We start with an 82-residue minibinder whose fifth strand runs along a strand of its target, a DUF2541 family protein from Vibrio. The structures you will see are predictions, and every outcome is computed from their interfaces rather than measured.

Here is the target: MDCLRKLSFILVLIAAPSLRAADYVAELQLNVVNVFSGDVIIGLRESKLIKKDKHTRVLLVSESSVANNIADLHYTIIEQSNSEPLNSNQLQLPSMSTYVGSEAGVEVEGLVSYRVVVRAAR

And here is the starting binder: SEIEEIKEAAKEAAKEFTGIEADSVEVVQETDDTFKPTFEKDGYKAYEKIKVDENGHIIVEEFKFFDPNGNLLFKIINHKIN

Predicted starting complex, target first:
């Protein structure tokens, strides 16, 4: 019996990217308490490995878009077992809308914070 | 009116971020284009700073939400209201 839960859906989204998403990148300062702290550059429609240790890995998934110079930002953190990838935990970050080029942020006490600027890719 | 538009924007932000439907919002105009809405409900308090940009778009430059004991629960920076 196959377990096709969240990992399969994420792979499908990555495999069918929006053609326009490649024109922008997001520059995040991201802190997820006890999971990850650092700077990340990620495309609008990208799943990125941001941390890996001996037993686990952490992915940042962006399902964001830009229209009319406005970025709609949707991020999910996925923490997975290296040996059993279907054994995973997900945290969907608070969504945001902001102008391209403006710094936006969310701070949830004791859980997560991020600051982000969306810029045109060169 | 502009003040009433700002009150409605502040209520929209509050509902989006907290799920609270504020009955009323107090607004202090800080400059020609910046406003500081506040509300409280059941001991929870929200403090906002809203800017109306040159295109008439409404930006929640800051939203701070506090529990009844005065602890900051979360903060939002530079969220554009549709």
């Amino acid at each position: 019996m196959d377990c096709l839960r969240k990992l399969s859906f994420i792979l499908v989204l990555i495999a069918a990217p929006s053609l326009r998403a490649a024109d922008y990148v997001a520059e995040l300062q991201l802190n997820v308490v006890n999971v990850f702290s650092g700077d990340v550059i990620i495309g609008l429609r990208e799943s990125k490995l941001i941390k890996k240790d001996k037993h686990t890995r952490v992915l940042l998934v962006s399902e964001s878009s830009v229209a009319n110079n406005i970025a709609d930002l949707h991020y999910t953190i996925i923490e997975q077992s290296n040996s059993e990838p279907l054994n995973s935990n997900q945290l969907q970050l608070p969504s945001m809308s902001t102008y391209v080029g403006s710094e936006a942020g969310v701070e949830v006490e004791g859980l997560v914070s991020y600051r982000v600027v969306v810029r045109a890719a060169r | 009116s502009e003040i009433e538009e700002i009150k409605e924007a502040a209520k929209e932000a509050a509902k989006e971020f907290t799920g609270i439907e504020a009955d009323s919002v107090e607004v202090v105009q800080e400059t020609d284009d910046t406003f500081k809405p506040t509300f409280e409900k059941d001991g929870y308090k929200a403090y906002e700073k809203i800017k109306v940009d040159e295109n008439g778009h409404i930006i929640v430059e800051e939203f701070k939400f506090f529990d009844p004991n005065g602890n900051l629960l979360f903060k939002i920076i530079n969220h554009k209201i549709n």

The binder's Leu73, Lys75 and Ile77 pair backbone to backbone with the target's Glu109, Glu107 and Gly105, while its Phe74 and Ile76 rest on the target's Val108 and Val106. Further along, Asn78, His79 and Lys80 meet the target around Ser97, and from neighboring strands Asp53, His57 and Ile59 gather at the target's Tyr99. All substitutions are in the binder, and any residue numbered above 82 belongs to the target.

Our first mutant is N78Y. Asn78 hydrogen-bonds to the target's Thr98 and the backbone of Glu103, and lies against Ala104. Predicted affinity falls, so the start remains the running best. The binder adopts a different pose, with Tyr78 bonding to the Ser95 backbone and touching Val106. The ring probably cannot fit where the small amide sat.

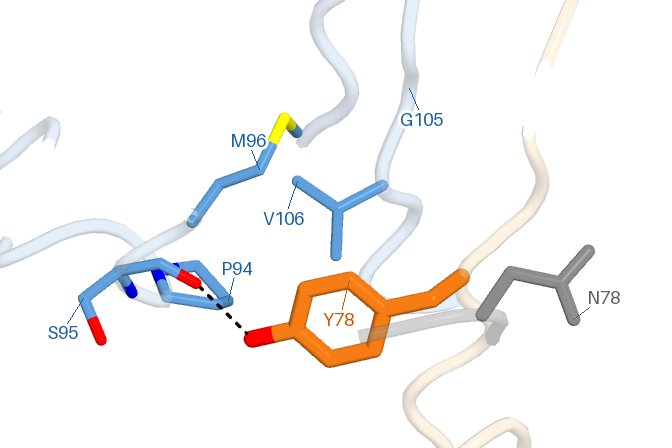
N78Y near target Ser95 and Val106, with the old binder laid onto the new pose, the old side chain gray, the new one orange and target residues blue. In every panel, a dashed line is a polar contact in that particular model; a bond that most other predictions lack is treated as absent in the text.

Next, D53F replaces an aspartate that hydrogen-bonds to the target's Tyr99. This is predicted to destabilize the complex severely, and we leave it behind. No reliable pose emerges, so we can only infer that a bulky aromatic is hard to accommodate here.

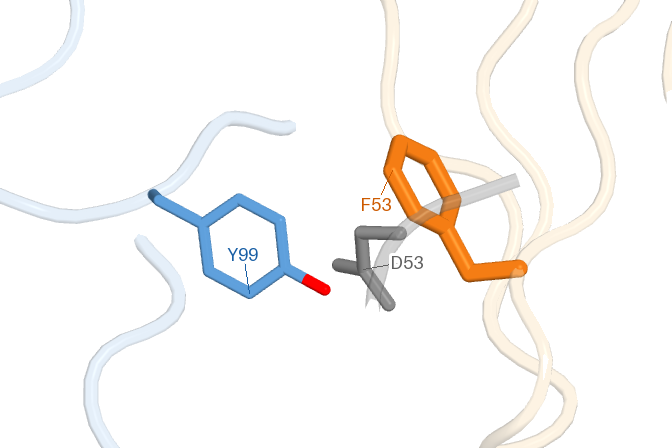
D53F, shown with target Tyr99.

Now take K80V. Lys80 leans on the target's Ile70 and pairs with the Ser97 backbone. Predicted affinity rises sharply, and this becomes the running best. Val80 keeps the backbone bond and trades the contact with target Ile70 for packing against Ser97, Thr98 and Tyr99. Valine is compact and beta-branched, meaning that it forks right next to the backbone. That shape favors strands, and it likely suits this surface better than a long, charged chain.

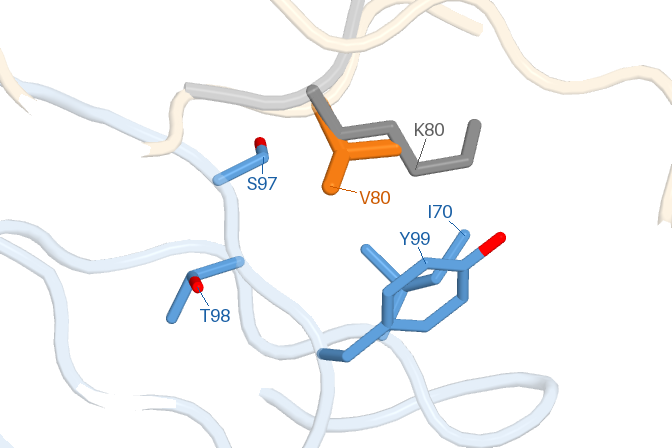
K80V among target Ile70, Ser97, Thr98 and Tyr99.

On that background comes K75R+I77R. Lys75 lies on the target's Glu107, near the like charge of Arg115, and Ile77 covers Gly105. Predicted affinity is about the same, and neither substitution is kept. Both arginines preserve the backbone pairing. Arg75 makes a salt bridge to Glu107 while Arg77 gives up the packing on Gly105, so a gain may offset a loss.

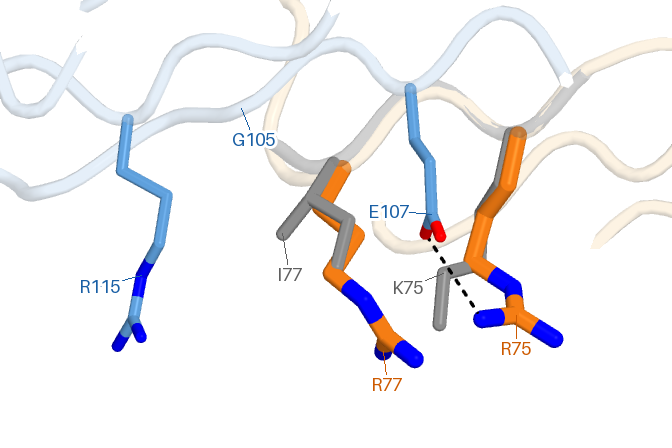
K75R+I77R beside target Gly105, Glu107 and Arg115.

A14I+I77H changes the same isoleucine over Gly105, along with a helix alanine that has no lasting target contact. The pair is predicted to stabilize the complex and joins the running best. His77 keeps the strand pairing, adds a hydrogen bond to the Gly105 backbone and extends its packing to Ala104 and Arg115. That broader contact may help, but Ile14, though still off the interface, could be supporting the fold, and we cannot separate the two.

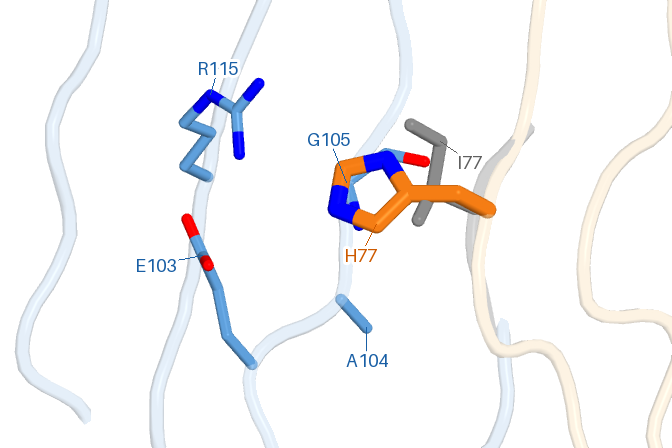
I77H with target Glu103, Ala104, Gly105 and Arg115.

Staying on the helix, F17D replaces a phenylalanine that only grazes the target's Ser95. Predicted affinity falls, and Phe17 stays. Asp17 makes no steady contact. Elsewhere, the binder's Phe74 gains Val106, Ile76 gains Met96 and Leu72 loses Glu109. These shifts do not readily explain the fall; perhaps a charge in place of the ring disturbs the helix's packing.

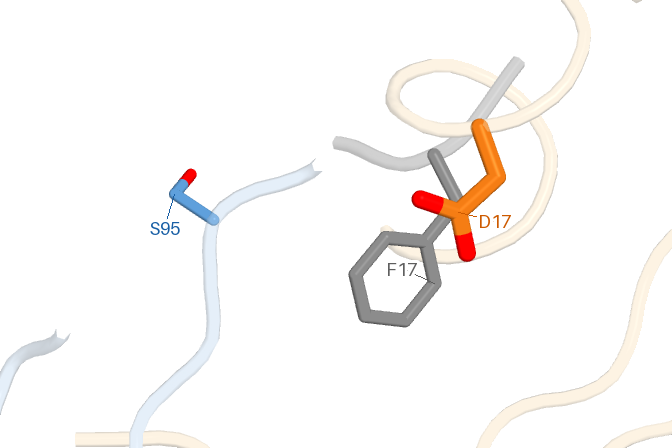
F17D, shown with target Ser95.

H57E+H79F exchanges two histidines. His57 touches and hydrogen-bonds to the target's Tyr99, while His79 lies over Met96 and Ser97 and bonds to the Ser97 backbone. The predicted stability of the complex hardly changes, so the running best stands. Glu57 and Phe79 pack against the same partners without those hydrogen bonds, suggesting that covering these surfaces may be enough.

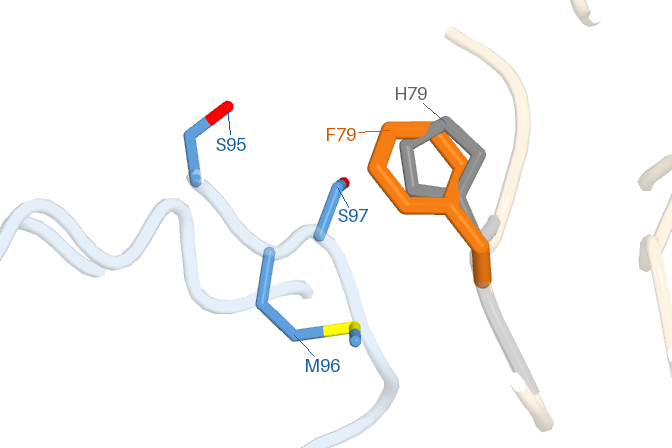
H79F beside target Ser95, Met96 and Ser97.

We return to N78Y, now with Ile14, His77 and Val80 in place. Asn78 still engages the target's Thr98, Glu103 and Ala104. Predicted affinity falls steeply, and the mutant is dropped. It cannot be placed on the target with confidence, which is again consistent with a site too tight for tyrosine.

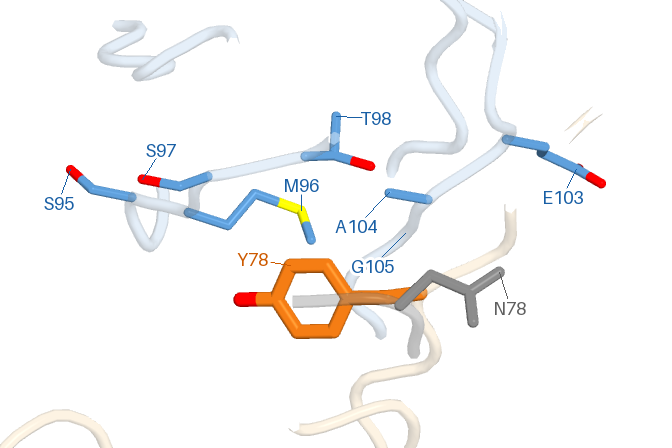
N78Y laid onto the earlier design's pose, near target Thr98, Glu103 and Ala104.

Consider H57V+H77R, where His57 bonds to the target's Tyr99 and His77 spans Ala104, Gly105 and Arg115. Predicted affinity stays about level, and we keep both histidines. Val57 still touches Tyr99, though Asp53 no longer packs there. Arg77 forms a salt bridge with Glu103 but approaches Arg115, so attraction and repulsion may roughly cancel.

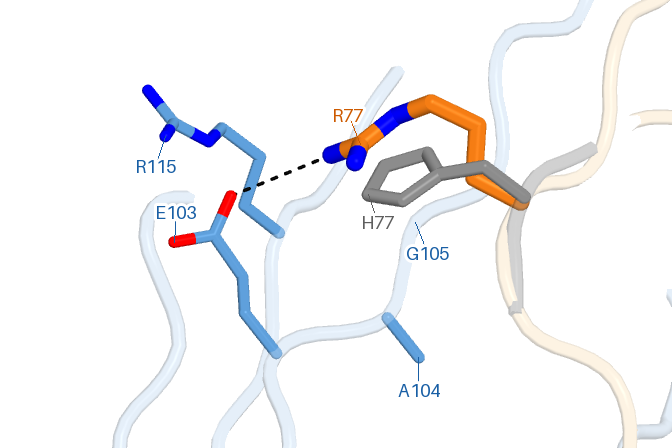
H77R with target Glu103, Ala104, Gly105 and Arg115.

In D53P+L72M, the old aspartate bonds to and rests on the target's Tyr99, and the old loop leucine lies against Glu109. The complex is predicted to be about as stable as before, and the pair is not carried forward. Pro53 has no steady contact and Met72 only brushes Glu109. His57 now reaches the target's Ile70 and holds Tyr99 through a backbone hydrogen bond. The Asp53 bond thus looks dispensable, which points to bulk as the trouble with D53F.

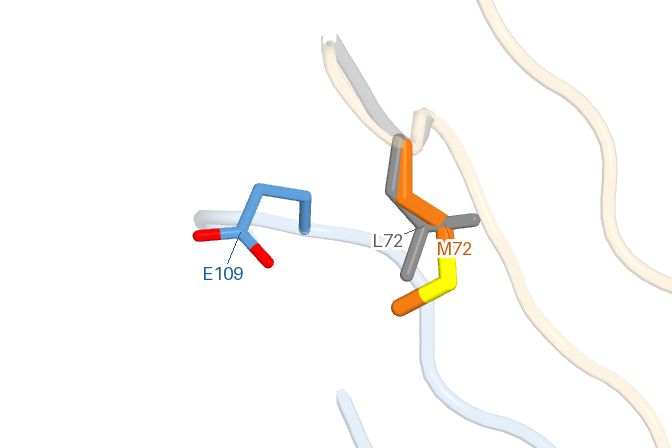
L72M next to target Glu109.

What about H77I+V80F? His77 covers the target's Ala104, Gly105 and Arg115, and Val80 sits against Ser97, Thr98 and Tyr99. The combination is predicted to destabilize the complex greatly and is set aside. Ile77 contacts only Gly105. Phe80 reaches the target's Ile70 but leaves Thr98, and His57 loses its hydrogen bond to Tyr99. The ring may crowd that corner, although either substitution could contribute.

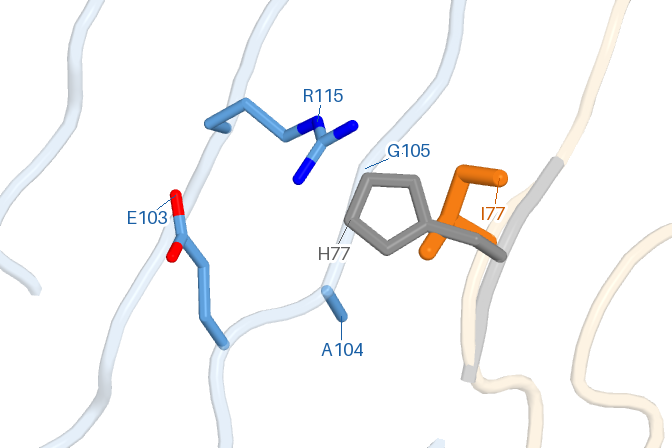
H77I with target Glu103, Ala104, Gly105 and Arg115.

P37I takes us to the binder's second strand, where the proline has no lasting contact with the target. Predicted affinity is essentially unchanged, and Pro37 stays. Ile37 makes no steady contact either, so the position is probably too remote to matter much, even though Leu72 comes away from Glu109.

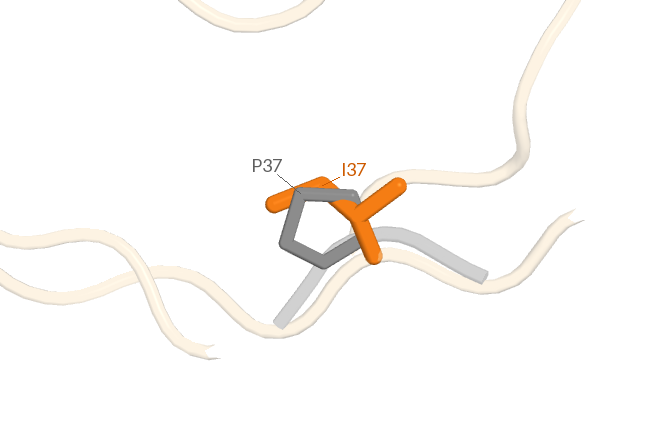
P37I, with no target residue close enough to be drawn.

E16H+F74L combines a helix glutamate that has no steady partner with the phenylalanine on the target's Val108. Predicted affinity rises, giving us a new running best. His16 hydrogen-bonds to both the side chain and the backbone of Ser95, and Leu74 still covers Val108. Meanwhile, Leu72 loosens from Glu109 and His77 loses its extra bond to Gly105. The new link from the helix is a plausible reason for the gain, but neither substitution is tested alone.

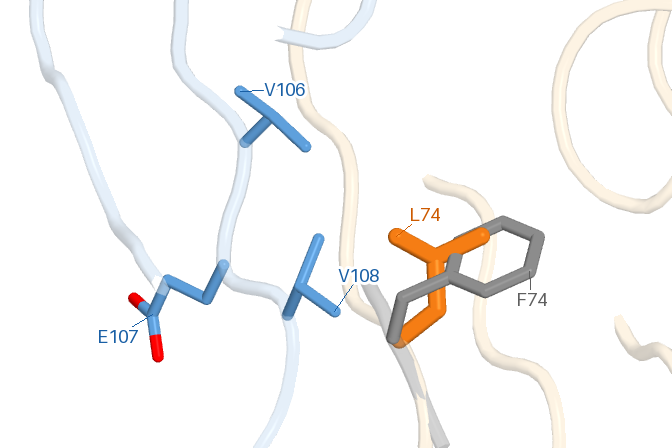
F74L beside target Val106, Glu107 and Val108.

Then comes F17D+V80L. Phe17 skims the target's Pro94 and Ser95, and Val80 lies along Ser97, Thr98 and Tyr99. Here predicted affinity falls, and the running best holds. Asp17 has no steady partner, Leu80 swaps Thr98 for the target's Ile70, and Asn78 loses its bond to Thr98. Since F17D was already unfavorable alone, we cannot say how much the leucine costs, if anything.

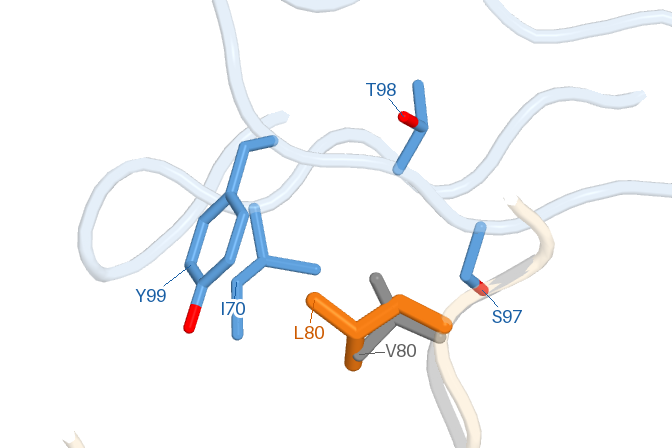
V80L among target Ile70, Ser97, Thr98 and Tyr99.

With I76V+H79I, we change the isoleucine on the target's Val106 and the histidine over Met96 and Ser97. There is little difference in predicted affinity, so neither is adopted. Val76 still reaches Val106, while Ile79 retains only Met96. New contacts from Phe17 to Pro94 and from His77 to Glu103 may make up for what is lost at Ser97.

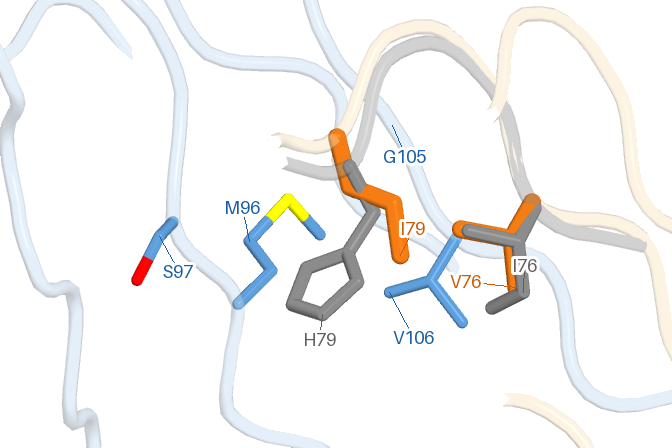
I76V+H79I with target Met96, Ser97, Gly105 and Val106.

H77T replaces the histidine, now resting on the target's Ala104 and Gly105, on its own. Predicted affinity holds roughly steady, and His77 remains. Thr77 keeps just the backbone bond to Gly105, while Lys75 settles onto Glu107. In this background, the strand pairing seems to be enough without the histidine ring.

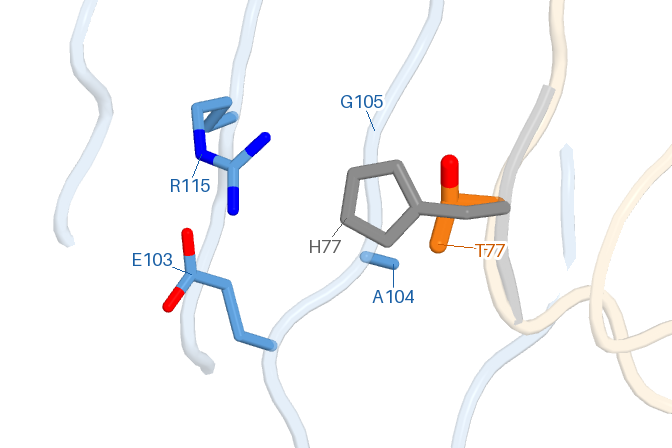
H77T with target Glu103, Ala104, Gly105 and Arg115.

L72K+L73I sits at the entrance to the strand, where Leu72 lightly touches the target's Glu109 and Leu73 pairs with its backbone. The mutant is predicted neither to stabilize nor to destabilize the complex appreciably, and we keep the leucines. Lys72 only brushes Glu109, with no salt bridge, and Ile73 preserves the pairing. Lys75 gains packing on Glu107 as Leu74 loses it on Val108. The backbone probably does most of the work at this end.

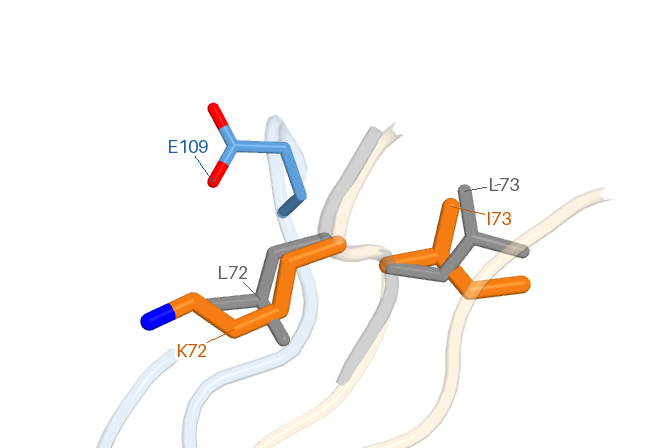
L72K+L73I next to target Glu109.

N78L puts a nonpolar side chain of similar size in place of the asparagine that meets the target's Thr98, Glu103 and Ala104. Predicted affinity falls sharply, so Asn78 stays. There is no trustworthy pose to inspect, but size alone seems an unlikely explanation. Leucine cannot offer the amide's hydrogen bond to the Glu103 backbone, and that polarity probably matters.

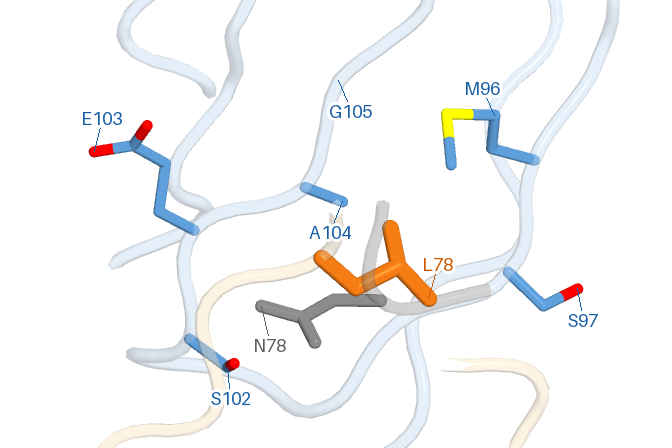
N78L laid onto the earlier design's pose, near target Thr98, Glu103 and Ala104.

V80I adds a carbon to the valine lying against the target's Ser97, Thr98 and Tyr99. Predicted affinity is much the same, and we keep Val80. Ile80 holds all those contacts and also reaches the target's Ile70. Unlike lysine, leucine and phenylalanine, both beta-branched residues pack against Thr98, which suggests that their shape suits the site.

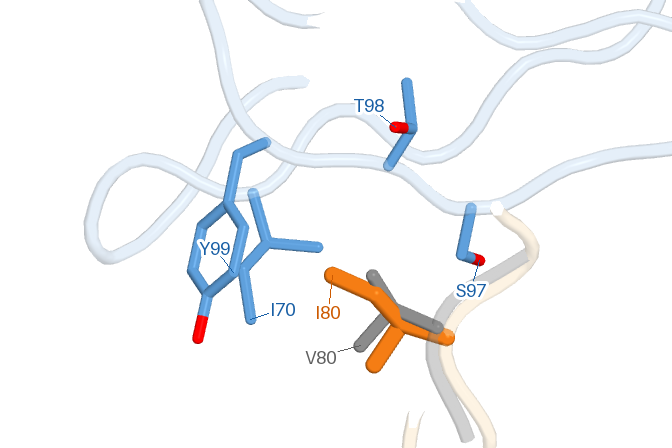
V80I among target Ile70, Ser97, Thr98 and Tyr99.

The best design overall is therefore A14I+E16H+F74L+I77H+K80V, with a confidently modelled interface and a predicted affinity far above that of the start. Its sequence is: SEIEEIKEAAKEAIKHFTGIEADSVEVVQETDDTFKPTFEKDGYKAYEKIKVDENGHIIVEEFKFFDPNGNLLLKIHNHVIN

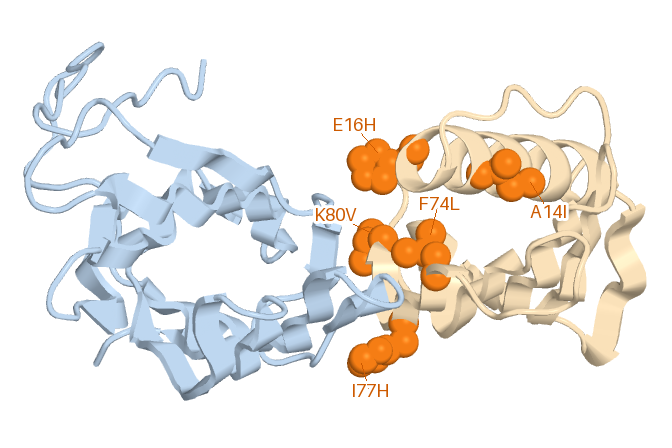
The whole final complex, with the target pale blue, the binder pale orange and side chains that differ from the start as orange spheres.

So what does this target want? The predictions favor a binder strand that pairs with the backbone of its Glu109, Glu107, Gly105 and Ser97. On that strand, the clearest preferences are a small polar asparagine at 78 and a beta-branched valine or isoleucine at 80. Nonpolar side chains at binder positions 74 and 76 cover the target's valines, while 53, 57 and 59 surround its Tyr99. His16 with Leu74, and Ile14 with His77, are favored as pairs, and binder positions 57, 72, 73, 75, 77 and 79 accept some variety. The predictions argue against tyrosine or leucine at 78, phenylalanine at 53, aspartate at 17, and lysine or possibly an aromatic ring at 80.